Substitutions in a nanobody directed at a Rhodococcus DUF3263 protein

The target was a DUF3263 domain-containing protein from Rhodococcus, possibly a single domain of it. The site comprised helical and loop residues near its N terminus and in the middle of its chain.

Target sequence: MNATELSILEMEKRYYQYASSKEEAIRNELSLSPIRYYQKLASIIDNPEVIAAEPVLTGRLRRIRDRASERRCHRPRSA

Starting nanobody sequence: QVQLQESGGGLVQAGGSLRLSCAASGSSTSGFFFGWYRQAPGKLRELVAAITPRGVAAYADSVKGRFTISRDNAKNTVYLQMNSLKAEDTAVYYCNAEDVLSPVDYDYWGQGTQVTVSS

Predicted starting complex, target first:
């Protein structure tokens, strides 16, 4: 795990009531675009070391990612 | 392109303090993430502290409350203040710089500085 990954993981442990507040924190604290942040986060939550250290957090984030992927495929859930 | 040079390592008694410096040269690193890593003999290298371009710090659990990372962008230098040192902190400490703004992620490593904590 590197410095960028640790910093992103620490940000994911925080609670944000609004998505815009999280995006502002991403830009101001990490100097990353939200797009770049979420690209890196997607790789982090598949890292076995991170999964072992944060099984609840990574499990939840992977589930959120998988739901978004299902919607993008434009395939309705069964009838 | 970017060269990193650590300094400030040495021999210190348990309970003591040391301050490591990482001087960067070659080009500006103001947009870089920095990390301090350590490697003890026979162990994997581990990240102990990280700092964002904006100065936001994060730490490994093993050093929280004892180590403080900081940066001085005007001097192009990153510091690690190590307090309440323990024998388990004995390792070679490496500075790492990450350029996350380019399309291809690059990182740079220093040569390391030895920290030895005697009990």
């Amino acid at each position: 795990m590197n410095a960028t990954e640790l910093s992103i993981l620490e940000m994911e442990k925080r609670y944000y009531q609004y998505a815009s507040s999280k995006e502002e924190a991403i830009r101001n604290e990490l100097s990353l675009s939200p797009i770049r942040y979420y690209q890196k986060l997607a790789s982090i939550i598949d890292n076995p070391e991170v999964i072992a250290a944060e099984p609840v957090l990574t499990g939840r984030l992977r589930r959120i990612r998988d739901r978004a992927s299902e919607r993008r495929c434009h395939r309705p859930r069964s009838a | 392109q970017v060269q990193l040079q650590e300094s400030g390592g040495g021999l210190v008694q348990a309970g003591g303090s040391l301050r490591l410096s990482c001087a960067a040269s070659g080009s500006s690193t103001s947009g870089f993430f920095f990390g301090w890593y350590r490697q003890a003999p026979g162990k994997l290298r581990e990240l102990v502290a990280a700092i964002t371009p904006r100065g936001v710090a994060a730490y490994a659990d093993s050093v929280k409350g004892r180590f403080t990372i900081s940066r001085d962008n005007a001097k192009n230098t990153v510091y690690l203040q190590m307090n309440s040192l323990k024998a388990e902190d004995t390792a070679v400490y490496y500075c790492n710089a990450e350029d996350v703004l380019s399309p291809v992620d690059y990182d740079y490593w220093g040569q390391g500085t030895q920290v030895t904590v005697s009990s």

All structures were computed, so every effect on binding is a prediction, not a measurement. Residues were numbered sequentially along each chain, and each candidate was compared with its parent, the best design up to that point.

The first candidate combined G35A in CDR1 with R54L in CDR2. The starting nanobody had no reliable pose, so its residues had no assignable contacts. Predicted binding was impaired, and the variant's placement was also uncertain.

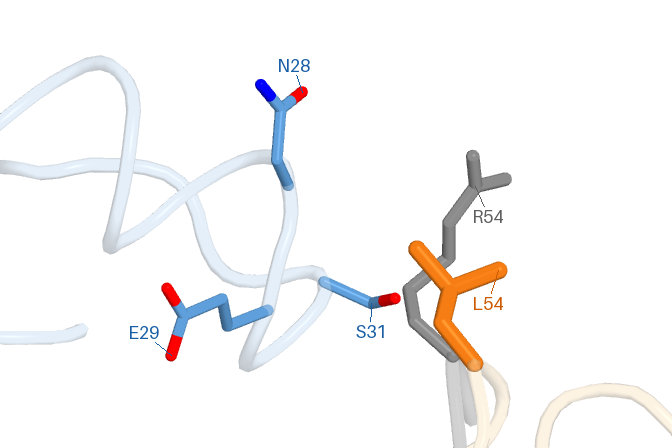
R54L is shown with target N28, E29 and S31, with the old side chain gray, the new one orange and target residues blue. These views use one predicted model apiece and draw its polar contacts as dashes; only those that persist from model to model count as bonds in the text.

G35P+A50L put a rigid proline in CDR1 and a larger aliphatic side chain in CDR2. Affinity was estimated to be lower than the parent's, with no dependable pose to explain why.

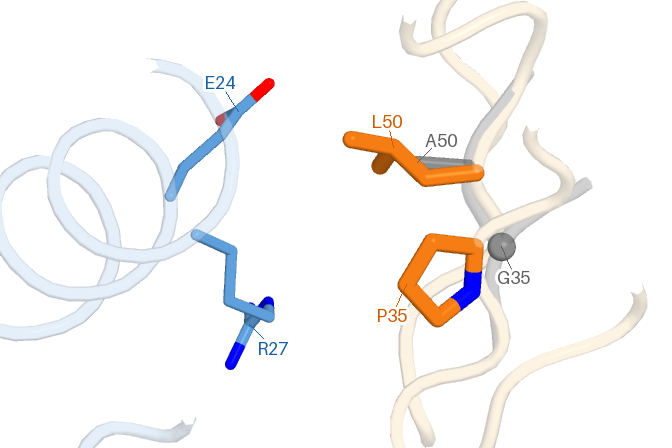
G35P+A50L is shown with target E24 and R27, the old binder overlaid on the new pose.

E98S+D105N replaced two CDR3 carboxylates with neutral polar groups. With these in place, the target was predicted to be engaged worse than by the parent, and the binding mode remained unresolved.

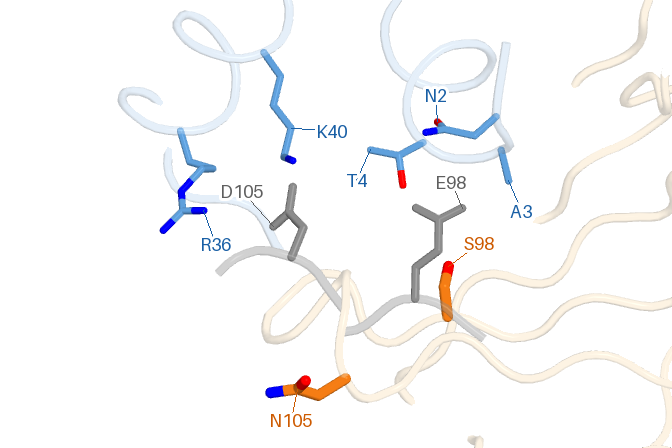
E98S+D105N is shown with target N2, A3, T4, R36 and K40.

T52V exchanged a hydroxyl in CDR2 for a methyl group. Computed affinity was reduced. Since the two side chains are similar in shape, the hydroxyl may have mattered, although no trustworthy pose emerged.

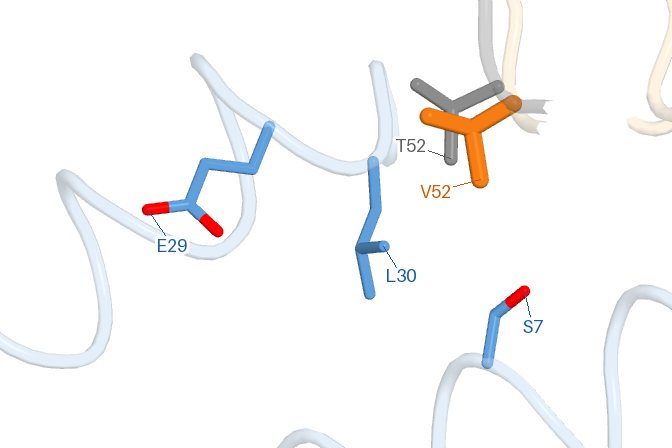
T52V is shown with target S7, E29 and L30.

F34W+R54F enlarged an aromatic residue in CDR1 and replaced a CDR2 charge with a phenyl ring. Modelled binding suffered, and no contacts could be assigned.

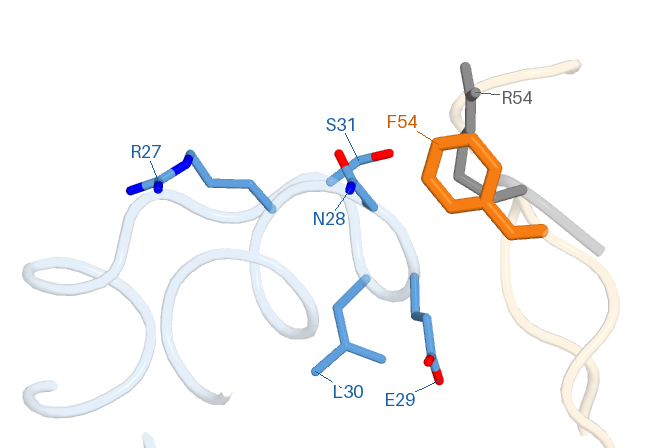
R54F is shown with target residues R27 to S31.

P53L+A58P removed one proline from CDR2 and introduced another. Estimated affinity fell below the parent's, again without a settled pose.

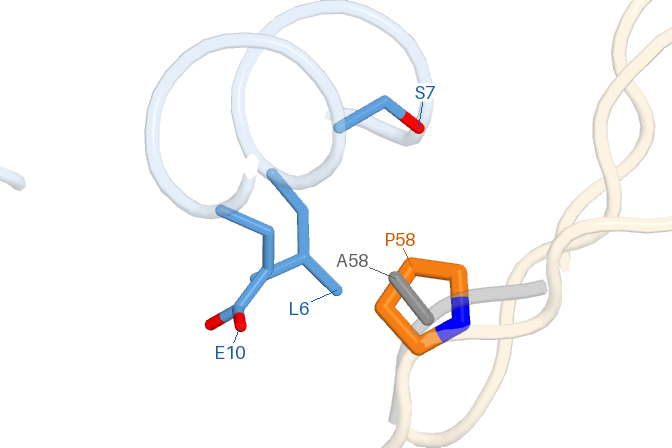
A58P is shown with target L6, S7 and E10.

A50P+P53D placed a proline earlier in CDR2 and turned the existing one into an acid. This variant was expected to engage the target less well, and its position was likewise undefined. The starting sequence remained the parent.

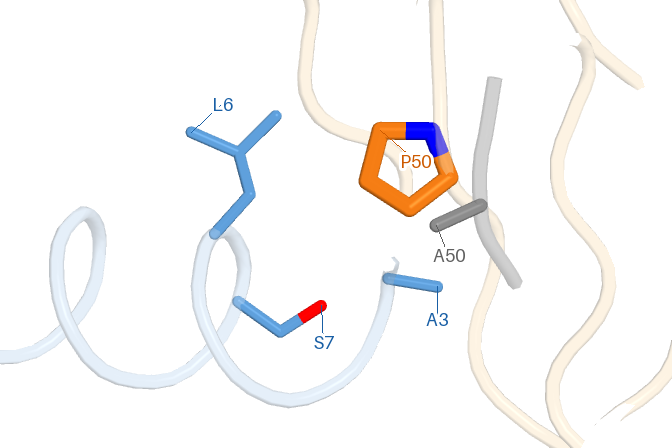
A50P is shown with target A3, L6 and S7.

S102G removed a small polar side chain, of unknown contacts, from CDR3. Predicted affinity was greatly improved, and the candidate became the parent. The nanobody now adopted a well-defined pose, in which the G102 backbone hydrogen-bonded to target R36. Glycine permits backbone angles that serine disfavors, which may have let the loop settle against the arginine.

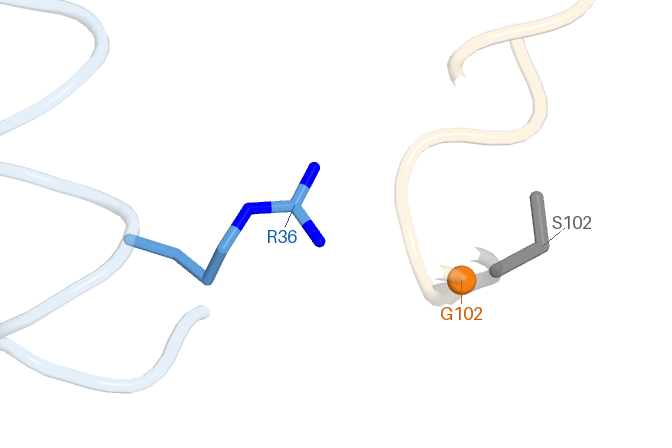
S102G is shown with target R36.

D105G removed the CDR3 carboxylate that formed salt bridges with target R36 and K40. Binding was predicted to be severely impaired. The pose became uncertain, suggesting that this charge pairing anchored CDR3 to the basic face of the target helix.

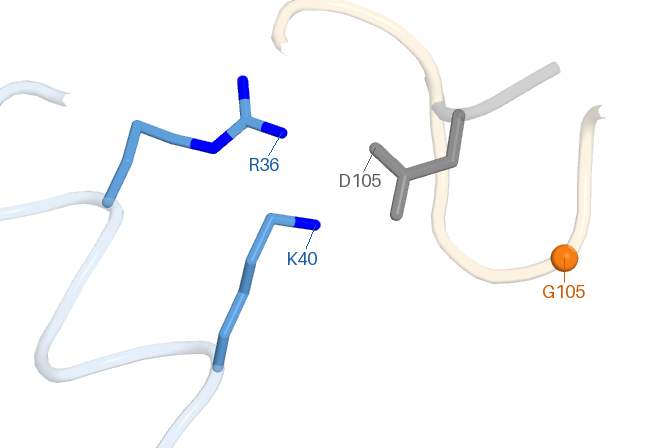
D105G is shown with target R36 and K40, the variant overlaid on the parent's pose.

F34K+T52L altered a CDR1 residue that only grazed target A3 and a CDR2 threonine that hydrogen-bonded to the backbone of target E29 while resting against L30. Affinity was estimated to be far below the parent's. No reliable pose remained. Leucine, like the earlier valine, could not supply the threonine's hydrogen bond, though the lysine may also have been disruptive.

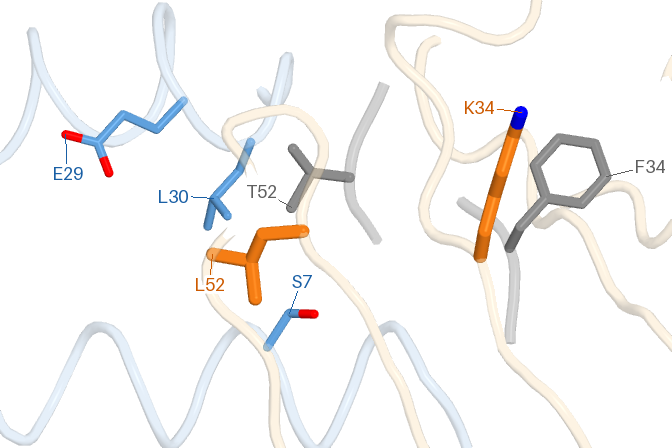
F34K+T52L is shown with target S7, E29 and L30.

P53D+V56E introduced two acids into CDR2, where P53 lay against target S31 and V56 against target E29. With both in place, modelled engagement was far worse, and the nanobody could no longer be placed with confidence. Repulsion from E29 and loss of the proline's rigidity were both plausible causes.

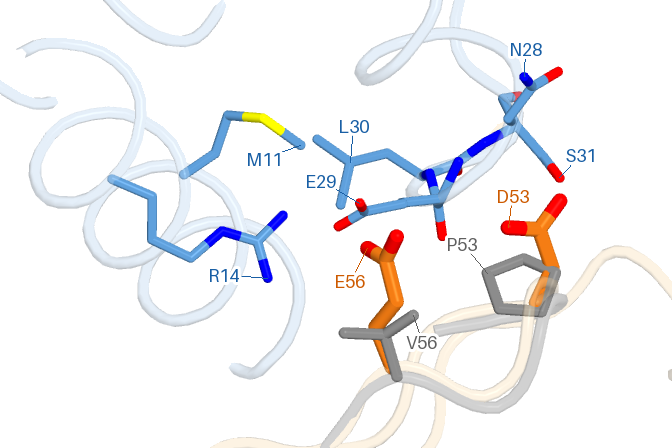
P53D+V56E is shown with target R14, E29, S31 and their neighbors, the variant overlaid on the parent's pose.

F33V+P103D changed the CDR1 ring that nestled among target A3, T4, S7, L30 and L32, along with a CDR3 proline that brushed target R36. Computed affinity was sharply reduced. V33 reached only A3, while the D103 backbone hydrogen-bonded to R36. Binder Y37 and L47 gained contacts with target A3, and T52 with target E29, but P53 lost target S31 and E98 lost contacts with target N2 and A3. Valine was probably too small for the patch, although its effect was not isolated.

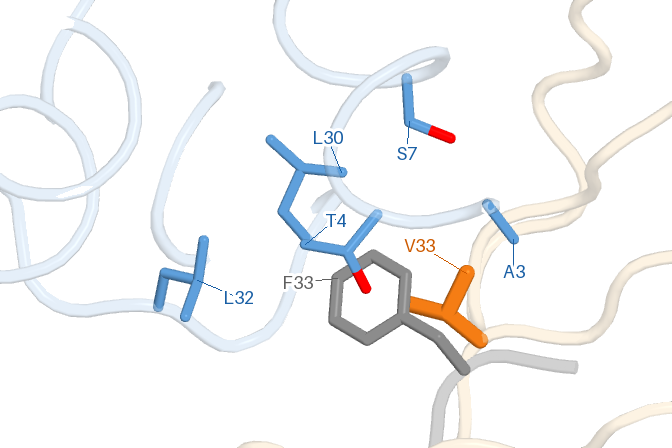
F33V is shown with target A3, T4, S7, L30 and L32.

Y59N+E98R replaced a CDR2 tyrosine in marginal contact with target L6 and a CDR3 glutamate that lay against target N2 and A3, hydrogen-bonding to the A3 and T4 backbone and the T4 side chain. Predicted binding was badly impaired. N59 still skimmed L6, but R98 kept only the N2 contact. Binder F33 also lost target L32, while P53 gained target L30. A carboxylate suits the exposed amides at the start of a helix, a role arginine presumably could not fill.

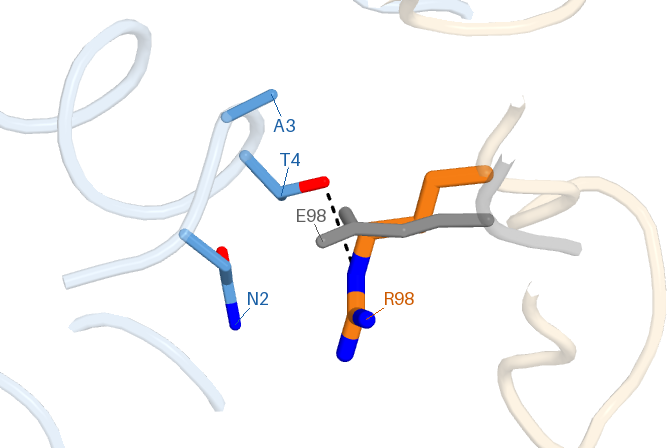
E98R is shown with target N2, A3 and T4.

A58N+L101G changed a CDR2 alanine that sat against target L6 and E10 and a CDR3 leucine that scarcely reached target S31. Affinity was estimated to be higher than the parent's, and both substitutions were carried forward. N58 kept the same partners, G101 lightly touched target L32, and binder E98 lost its contacts with target A3. These contacts did not explain the gain, and neither substitution could be credited alone.

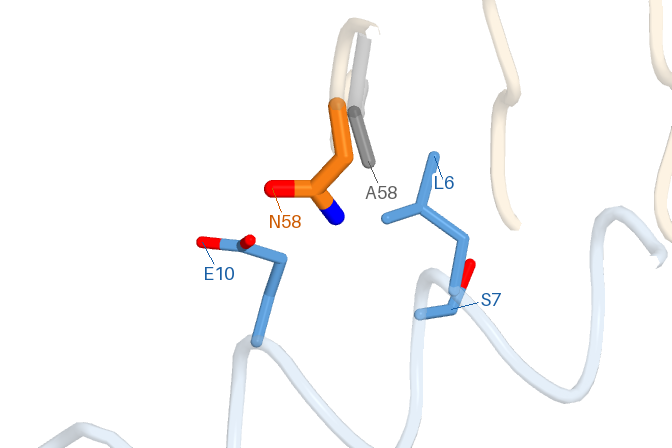
A58N is shown with target L6, S7 and E10.

V56R+E98L replaced the valine beside target E29 and the glutamate that still touched target N2 and hydrogen-bonded to T4. The target was predicted to be engaged far worse than by the parent. R56 formed a salt bridge with E29 but also pressed against the like-charged target R14. L98 retained only N2, and binder G102 lost its bond to target R36. The missing hydrogen bonds and added repulsion probably outweighed the new salt bridge.

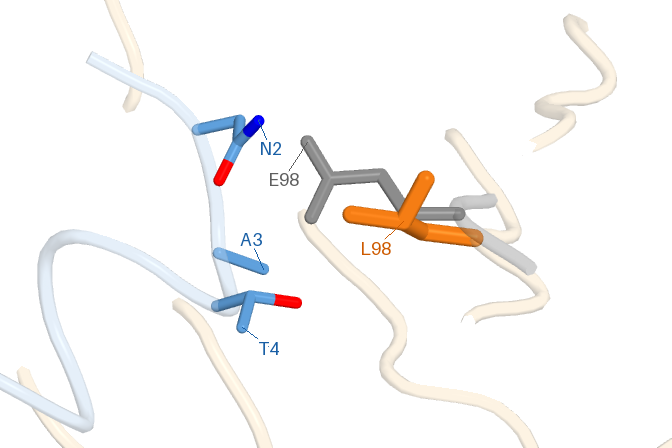
E98L is shown with target N2, A3 and T4.

F33S+P103Y exchanged the ring spanning target A3, T4, S7, L30 and L32 for serine, and the proline at the edge of target R36 for tyrosine. Expected affinity was greatly reduced. S33 made only slight contact with T4, as did Y103 with R36. Binder V100 shifted from target K40 to L32, and G102 lost its bond to R36. As with valine, the loss of aromatic packing at position 33 was a likely contributor.

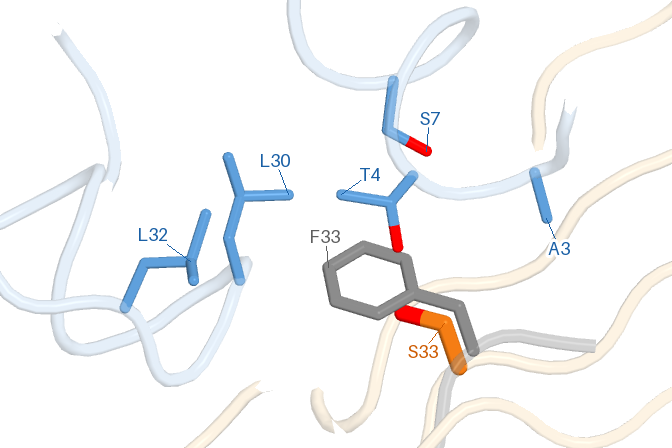
F33S is shown with target A3, T4, S7, L30 and L32.

R54K+G55S altered a CDR2 arginine that lay along target N28 and E29 and hydrogen-bonded to S31, together with a glycine that had no persistent contact. Modelled binding was improved, and the pair was retained. K54 rested against N28, E29 and S31 without the hydrogen bond, while S55 found no stable partner. Lysine may have fitted better, or serine may have steadied the loop, but the contacts did not settle the matter.

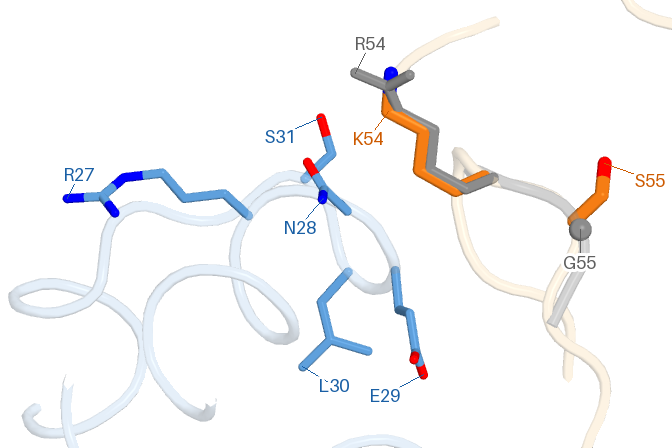
R54K+G55S is shown with target residues R27 to S31.

The best design overall therefore carried R54K+G55S+A58N+L101G+S102G. It had a confidently modelled interface and was predicted to bind far better than the starting nanobody.

Final sequence: QVQLQESGGGLVQAGGSLRLSCAASGSSTSGFFFGWYRQAPGKLRELVAAITPKSVANYADSVKGRFTISRDNAKNTVYLQMNSLKAEDTAVYYCNAEDVGGPVDYDYWGQGTQVTVSS

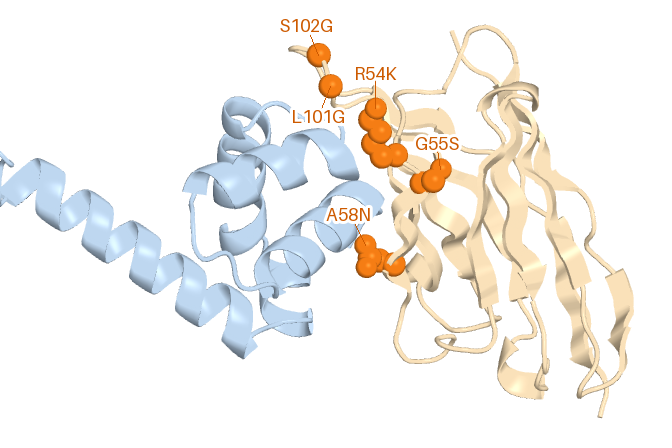
The final complex is shown with the target pale blue, the binder pale orange and the side chains that differ from the start as orange spheres.

Taken together, the predictions favored a large aromatic side chain at binder position 33, covering target A3, T4, S7, L30 and L32. Framework Y37 and L47 and CDR2 A50 added packing around target N2, A3 and L6. In CDR3 they favored acids at 98, to hydrogen-bond with target T4, and at 105, to pair with target R36 and K40. They also favored glycine at 102, whose backbone joined that of V100 in bonding to R36. In CDR2 the preferred arrangement was a threonine hydroxyl at 52 for the target E29 backbone, with compact, uncharged P53 and V56 against target S31 and E29. K54 along target N28, E29 and S31, and N58 against target L6 and E10, were favored in combination with S55 and G101, respectively.

The predictions argued against shrinking F33, removing either CDR3 acid, making positions 52 or 54 hydrophobic, and placing charges at 53 or 56. Only the cautions for T52 and D105 were supported by single substitutions, the others being inferred from paired changes.